The target is an ASCH domain-containing protein from Aspergillaceae.

Target sequence: MKSTSDIFMSIKPEHMQNIASGSKNHEYRSYLLPSSIKHIWFYTTSPIKRIEYVARISPGKIPGEVPNDGGIGNAEFNAGLKESKYGYEILALWEVEDAR

Starting minibinder sequence: QEDIRWKALVIEFPAKNGESISTEALMELINEVMQLLEEYMGEEEEDDEDEFYVIFDFEDDGYIVFTFNFLENGIKNMPELDEELKKIFKRFLQ

In silico complex, binder last:
Amino acid sequence: MKSTSDIFMSIKPEHMQNIASGSKNHEYRSYLLPSSIKHIWFYTTSPIKRIEYVARISPGKIPGEVPNDGGIGNAEFNAGLKESKYGYEILALWEVEDAR
Amino acid sequence: QEDIRWKALVIEFPAKNGESISTEALMELINEVMQLLEEYMGEEEEDDEDEFYVIFDFEDDGYIVFTFNFLENGIKNMPELDEELKKIFKRFLQ
């Protein structure tokens, strides 16, 4: 059995809410994730300070590969106006149940 | 000024005496680590694209590997952060 790596990413509360509402359908970052990483565990920063959601993601996309569908940040990314170099589509989202 | 660069800090810990860490304890460990990293990131601009991240992996040889990735200039007081990380890991991975 092969082990897989998971990634934990910080995210500000307003952006996490935009993902949860569906207004934001891509997460933009400056680093390229190996294609073996399929999920992001989102740590929502202050005042939340906990892992709230897990997302299944696409491989990294470059400008021009993201749909111009009105999702927050998509048009800016495709226009090269964001500093981020890669966009990851949120393919599915699960709220982490409070197991503690 | 120089380009902003990512730094990686890799910490390896043996699993506690051959015992598996519970899912609950693992999540608490990750939350504490992420909270600590947030405290040490300094007063950055309101840019949500250059936060920090951690890659977590279980190795077949019984080690847990944490790779911490953060902006080079975003962490204040790195020696203190290193010491605090070691304290957290000792509490959870003994």

All structures and binding outcomes here are computed predictions, not measurements.

## Mutant 1

Binder Tyr53 rests against target Ile7, Met9 and Tyr31. Is Tyr53Met likely to strengthen binding?

Prediction: No, probably neutral. Methionine reaches the same residues, suggesting that the ring is dispensable. The starting design remains the baseline.

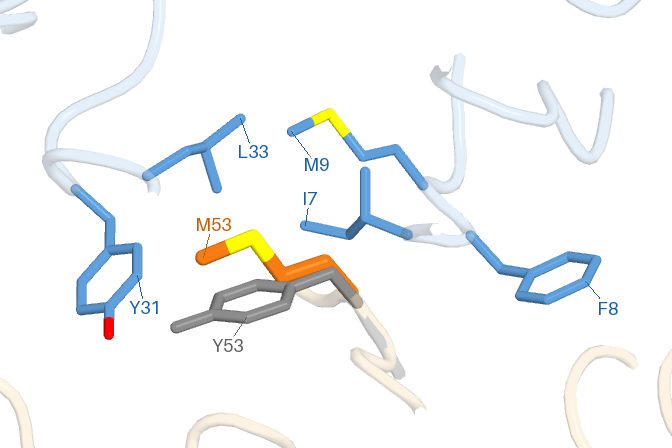
Tyr53Met (old side chain gray, new orange) with target Ile7, Met9 and Tyr31 (blue). Throughout, dashed lines are the polar contacts of just the one model drawn; the text goes by what most predictions agree on, which may be fewer bonds.

## Mutant 2

Binder helix residue Glu38 hydrogen-bonds to target Tyr43 and Ser46; strand residue Glu59 has no stable partner. Would Glu38Arg with Glu59Tyr disrupt binding?

Prediction: No, modelled binding improves, and both mutations enter the baseline. The binder shifts, Arg38 disengages, and Tyr59 lies against target Met1 and Lys2, which may outweigh the lost bonds.

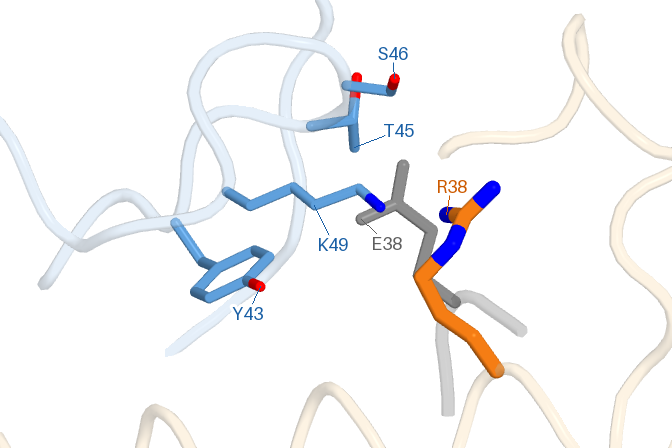
Glu38Arg with target Tyr43, Thr45 and Ser46.

## Mutant 3

Binder Asp57 forms a salt bridge with target Lys2, which binder Tyr59 also touches. How would Asp57Lys with Tyr59Phe fare?

Prediction: Likely on par with the baseline. The bridge disappears, while Phe59 meets target Met1 and Ser3. A ring without the hydroxyl apparently suffices.

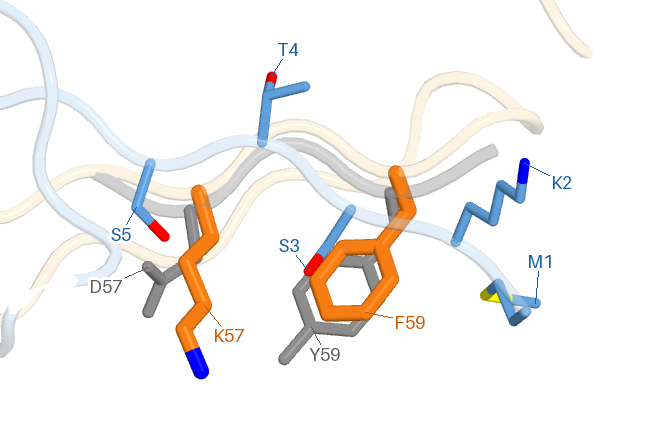
Asp57Lys and Tyr59Phe with target Met1 through Ser5.

## Mutant 4

Binder loop residue Asp47 pairs with positively charged target Lys12. Is Asp47Gln expected to keep, gain or lose binding?

Prediction: Likely to keep it. Glutamine only grazes that lysine, so the salt bridge seems to matter little.

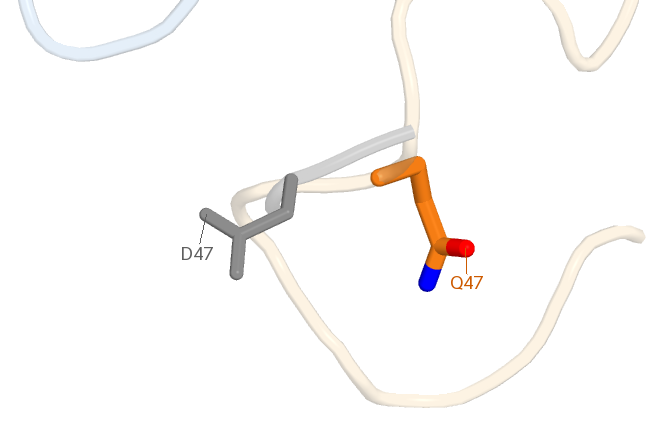
Asp47Gln, with the old binder overlaid on the new pose.

## Mutant 5

Binder Glu49 contacts target Ile11, Lys12 and His15; binder Phe58 pairs backbones with target Ser3 and Thr4. Is Glu49Asp with Phe58Asn likely to strengthen binding?

Prediction: No, probably neutral. Asp49 loses the histidine bond, while Asn58 retains the pairing, probably because backbone bonds need no ring.

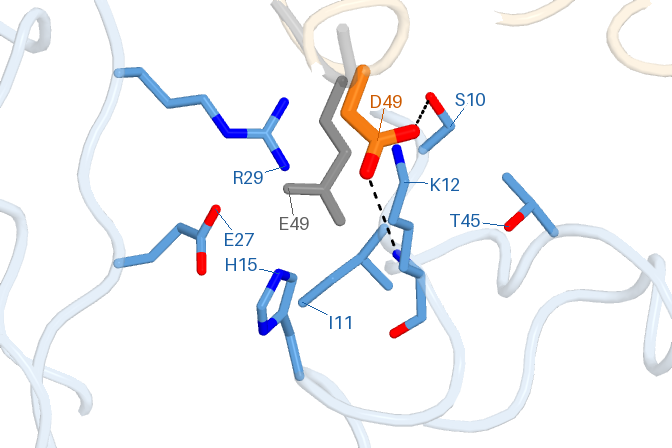
Glu49Asp with target Ile11, Lys12 and His15.

## Mutant 6

Binder Trp6 touches target Tyr31; binder Glu49 bonds to target His15 near negatively charged Glu27. Would Trp6Tyr with Glu49Tyr disrupt binding?

Prediction: No, modelled binding looks undisturbed. Tyr6 hardly reaches its partner, while Tyr49 keeps the histidine bond and removes the like-charge pairing. These effects may cancel.

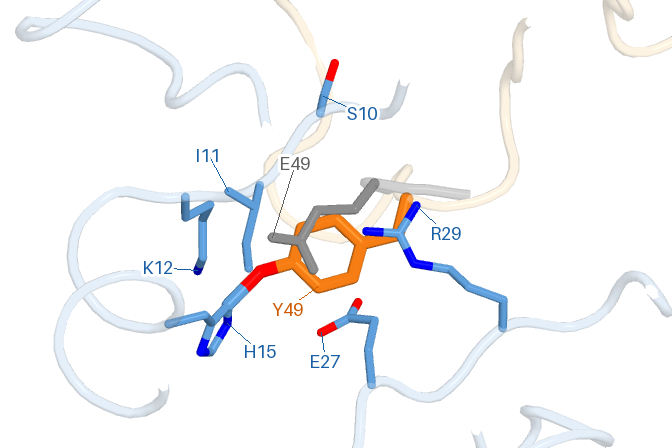
Glu49Tyr with target His15, Glu27 and Arg29.

## Mutant 7

Binder Val54 touches target Phe8; binder Phe56 covers target Asp6, Ile7, Phe8 and Trp41. How would Val54Ala with Phe56Val fare?

Prediction: Likely level with the baseline. Packing thins, but both positions keep their backbone bonds to the target strand, which may explain the tolerance.

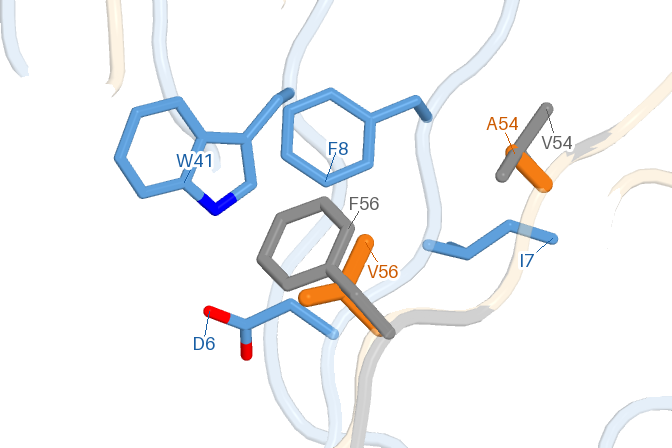
Phe56Val and Val54Ala with target Asp6, Phe8 and Trp41.

## Mutant 8

Binder Val54 meets target Phe8, and binder Tyr59 meets target Met1 and Lys2. Should Val54Ala with Tyr59Gly keep, gain or lose binding?

Prediction: Likely to lose binding. Ala54 holds its contacts, but Gly59 lets go. Since Val54Ala is tolerated in mutant 7, the missing ring is the likelier cause.

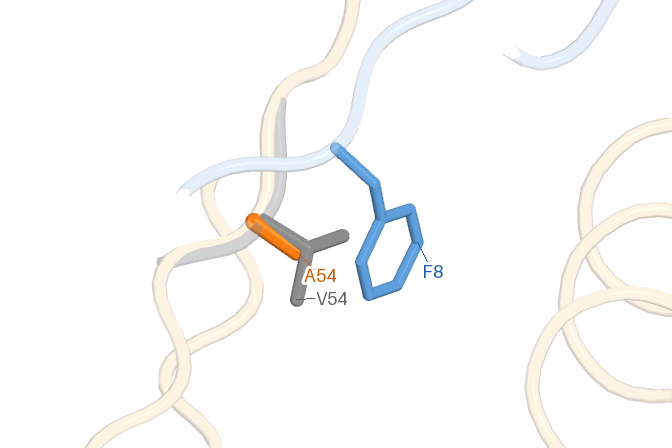
Val54Ala with target Phe8.

## Mutant 9

Binder Met34 nestles against target Phe8 and Tyr43; binder Glu46 bonds through its backbone to target Lys12. Is Met34Gly with Glu46Trp likely to strengthen binding?

Prediction: No, it probably weakens it. Gly34 scarcely reaches the tyrosine, and Trp46 finds no lasting partner. Glycine may leave a cavity and loosen the helix, though either mutation could be responsible.

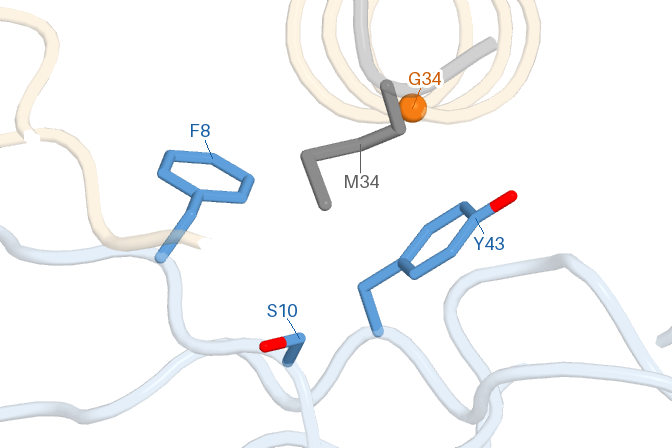
Met34Gly with target Phe8 and Tyr43.

## Mutant 10

Binder Asp57 bridges to target Lys2 and hydrogen-bonds to Ser5. Would Asp57Glu disrupt binding?

Prediction: No, computed binding holds. The longer glutamate merely leans on the serine, again suggesting an expendable salt bridge.

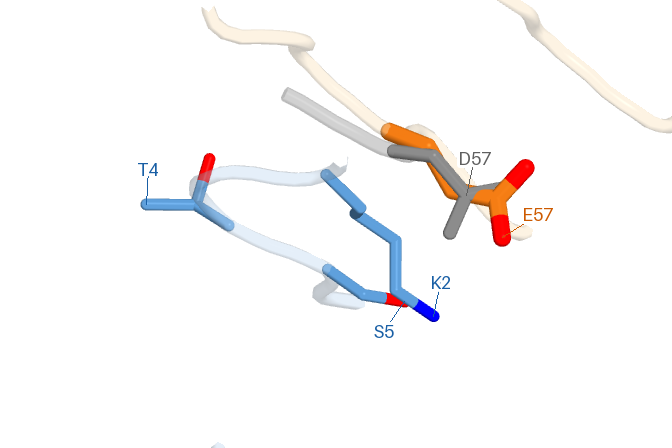
Asp57Glu with target Lys2 and Ser5.

## Mutant 11

Binder Phe56 spans target Asp6 to Phe8 and Trp41; binder Tyr59 covers the target's N-terminus. How would Phe56Ile with Tyr59Gly fare?

Prediction: Likely worse than the baseline. Ile56 packs against target Phe8 alone, and Gly59 just brushes target Ser3. With valine tolerated at 56, suspicion falls on the glycine.

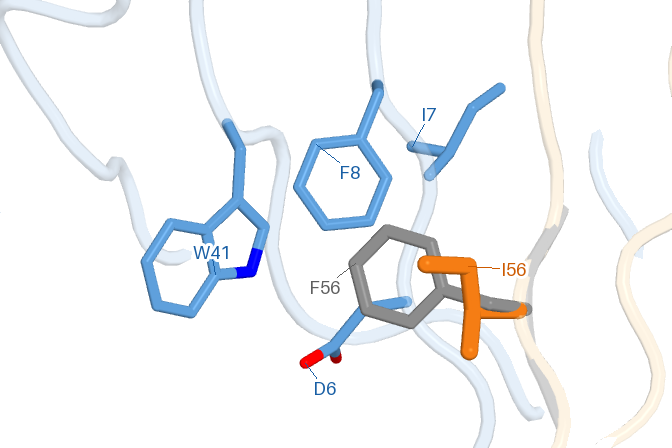
Phe56Ile with target Phe8 and Trp41.

## Mutant 12

Binder Tyr53 lies on target Ile7, Tyr31 and Leu33, and binder Tyr59 on target Met1 and Lys2. Should Tyr53Arg with Tyr59Glu keep, gain or lose binding?

Prediction: A loss is likely. Arg53 gives up the leucine, and Glu59 disengages. Charged side chains may suit these packing sites poorly.

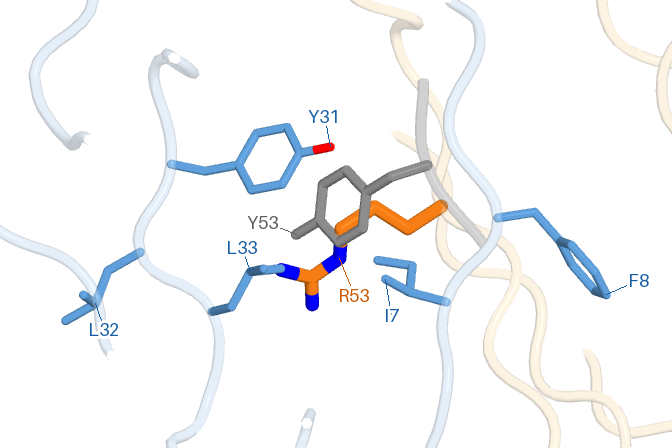
Tyr53Arg with target Ile7, Tyr31 and Leu33.

## Mutant 13

Binder Asp50 contacts target Arg29 and Ser30; binder Asp57 engages target Lys2 and Ser5. Is Asp50Ser with Asp57His likely to strengthen binding?

Prediction: No, it probably weakens it. Ser50 loses its hold, and His57 keeps only the serine. Other replacements at 57 are tolerated, which tentatively implicates position 50.

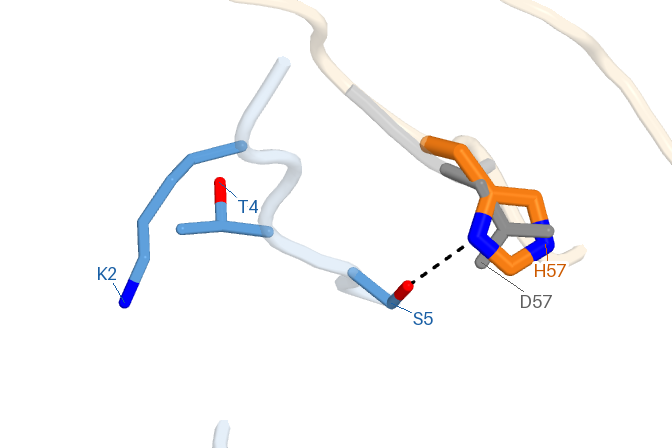
Asp57His with target Lys2 and Ser5.

## Mutant 14

Binder Val54 sits on target Phe8, and binder Tyr59 on target Met1 and Lys2. Would Val54Ala with Tyr59Asn disrupt binding?

Prediction: Yes, predicted binding falls sharply. Ala54 stays engaged, but Asn59 only skims target Ser3, and binder Phe58 loses its backbone pairing there. The strand end may fray, though the contacts do not explain so large a drop.

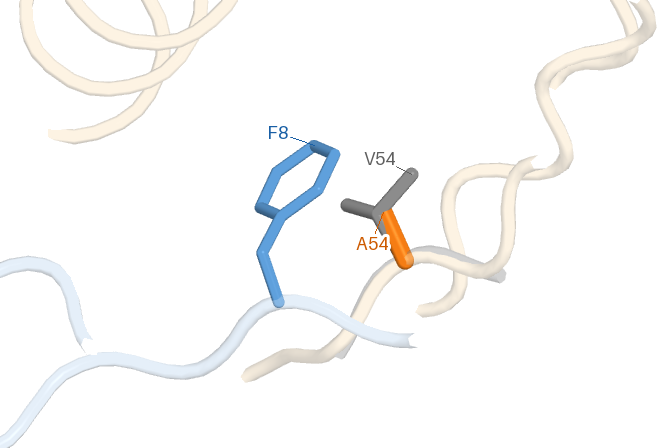
Val54Ala with target Phe8.

## Mutant 15

The backbone of binder Glu46 bonds to target Lys12. How would Glu46Asp fare?

Prediction: Likely on par with the baseline. Asp46 makes only glancing contact with the lysine, so that bond appears unimportant.

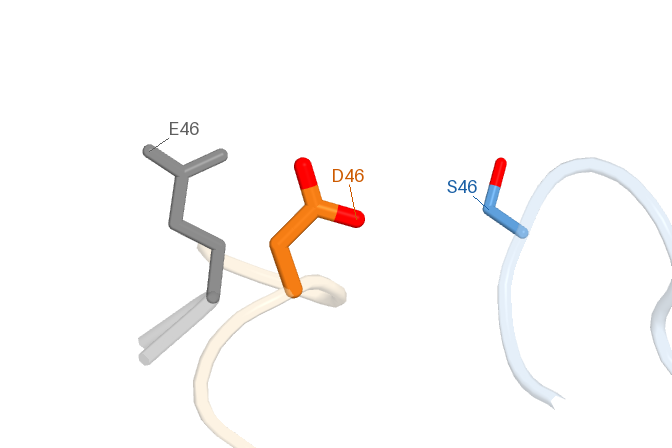
Glu46Asp with target Ser46.

## Mutant 16

Binder Arg38 lacks a stable partner; binder Phe56 touches target Asp6, Ile7, Phe8 and Trp41. Should Arg38Glu with Phe56Leu keep, gain or lose binding?

Prediction: Likely to gain binding, and both mutations join the baseline. Restored Glu38 hydrogen-bonds to target Tyr43 and Ser46, while Leu56 still meets target Phe8. A carboxylate accepts bonds from these hydroxyls as arginine cannot, plausibly reseating the helix, though leucine may also contribute.

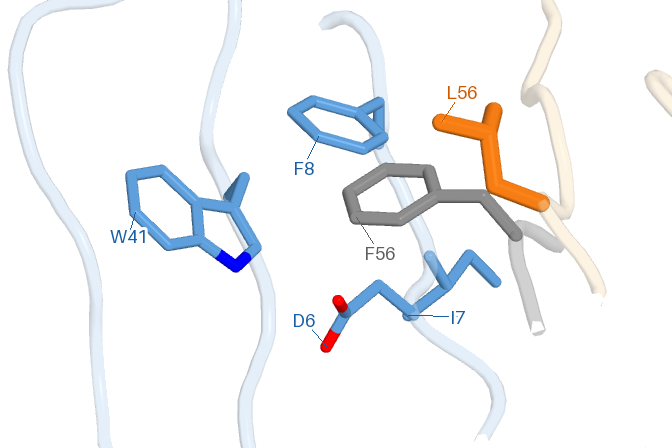
Phe56Leu with target Phe8 and Trp41.

## Mutant 17

Binder helix residue Ile30 contacts target Phe8 and Ile51. Is Ile30Met likely to strengthen binding?

Prediction: Yes, likely, and it is carried forward. Met30 touches only the phenylalanine. Its flexible, unbranched chain may fit that ring better, but the contacts alone do not explain the gain.

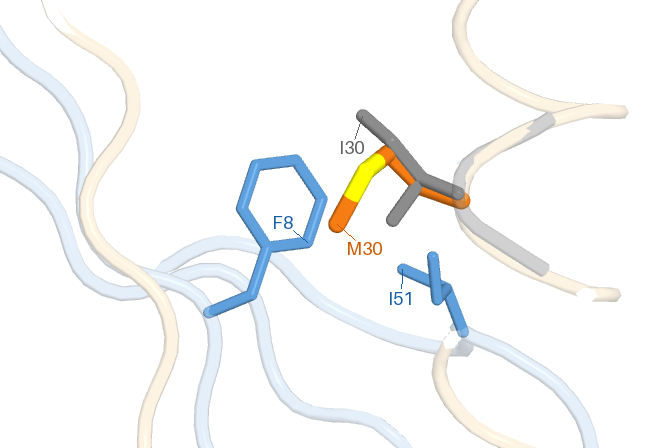
Ile30Met with target Phe8 and Ile51.

## Mutant 18

Binder Val54 pairs backbones with target Phe8, and binder Phe58 with target Ser3 and Thr4. Would Val54Ala with Phe58Trp disrupt binding?

Prediction: Yes, modelled binding weakens. Ala54 stays paired; Trp58 bonds to target Asp6 but releases Ser3. The bulkier ring may displace the strand, although alanine could share the blame.

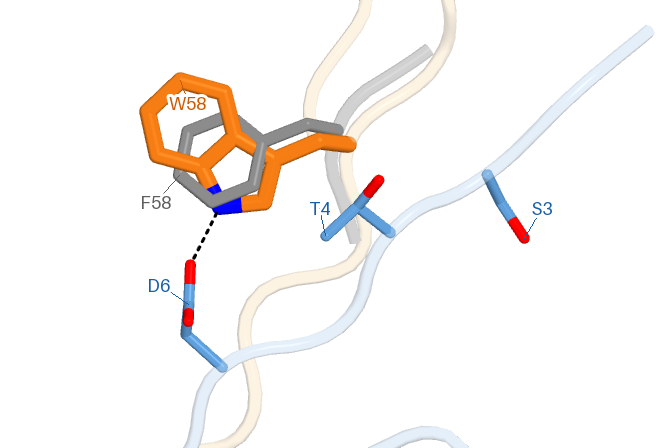
Phe58Trp with target Ser3, Thr4 and Asp6.

## Mutant 19

Binder Tyr53 touches target Ile7 and Tyr31; binder Tyr59 touches target Met1 and Lys2. How would Tyr53Met with Tyr59Lys fare?

Prediction: Likely worse than the baseline. Met53 keeps both partners, while Lys59 keeps neither, perhaps repelled by target Lys2. Tyr53Met alone is neutral in the starting design, pointing to position 59.

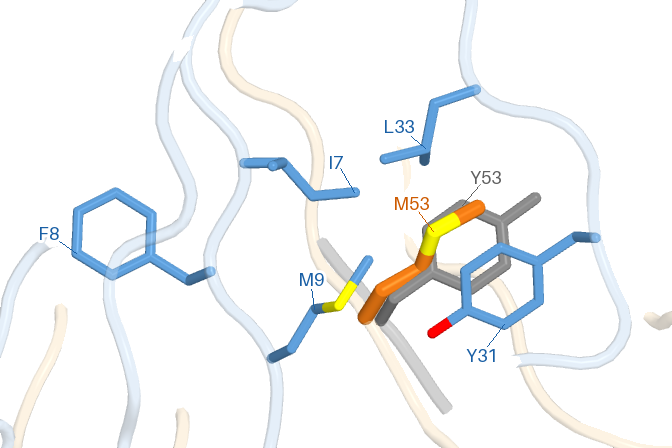
Tyr53Met with target Ile7 and Tyr31.

## What this target wants

The best design is mutant 17, predicted to bind far better than the start. It carries Ile30Met, Phe56Leu and Glu59Tyr, with Glu38 restored.

Final sequence: QEDIRWKALVIEFPAKNGESISTEALMELMNEVMQLLEEYMGEEEEDDEDEFYVILDFYDDGYIVFTFNFLENGIKNMPELDEELKKIFKRFLQ

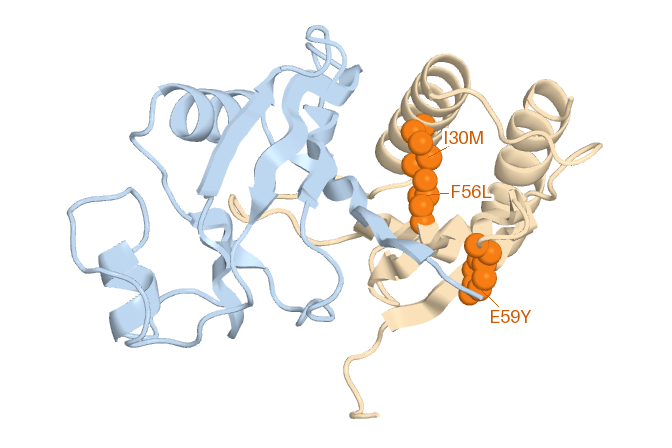
The final complex, target pale blue and binder pale orange, with side chains that differ from the start as orange spheres.

The predictions favor a binder strand whose backbone, from residue 54 to 60, pairs with the target between Met1 and Phe8. They favor an aromatic ring at binder position 59, against the target's N-terminus, and tyrosine or methionine at 53, against target Ile7 and Tyr31. Hydrophobic binder residues Met30, Met34 and Leu56 cover target Phe8. Binder Glu38 supplies hydrogen bonds to target Tyr43 and Ser46, and binder Asp50 seems worth keeping beside target Arg29 and Ser30. Binder positions 46, 47, 49 and 57 tolerate some variation.

Above all, the predictions argue against glycine, asparagine or a charged residue at binder position 59. Gly34, Ser50, Arg53 and Trp58 in the binder also look unfavorable. All these warnings are inferred from paired mutations.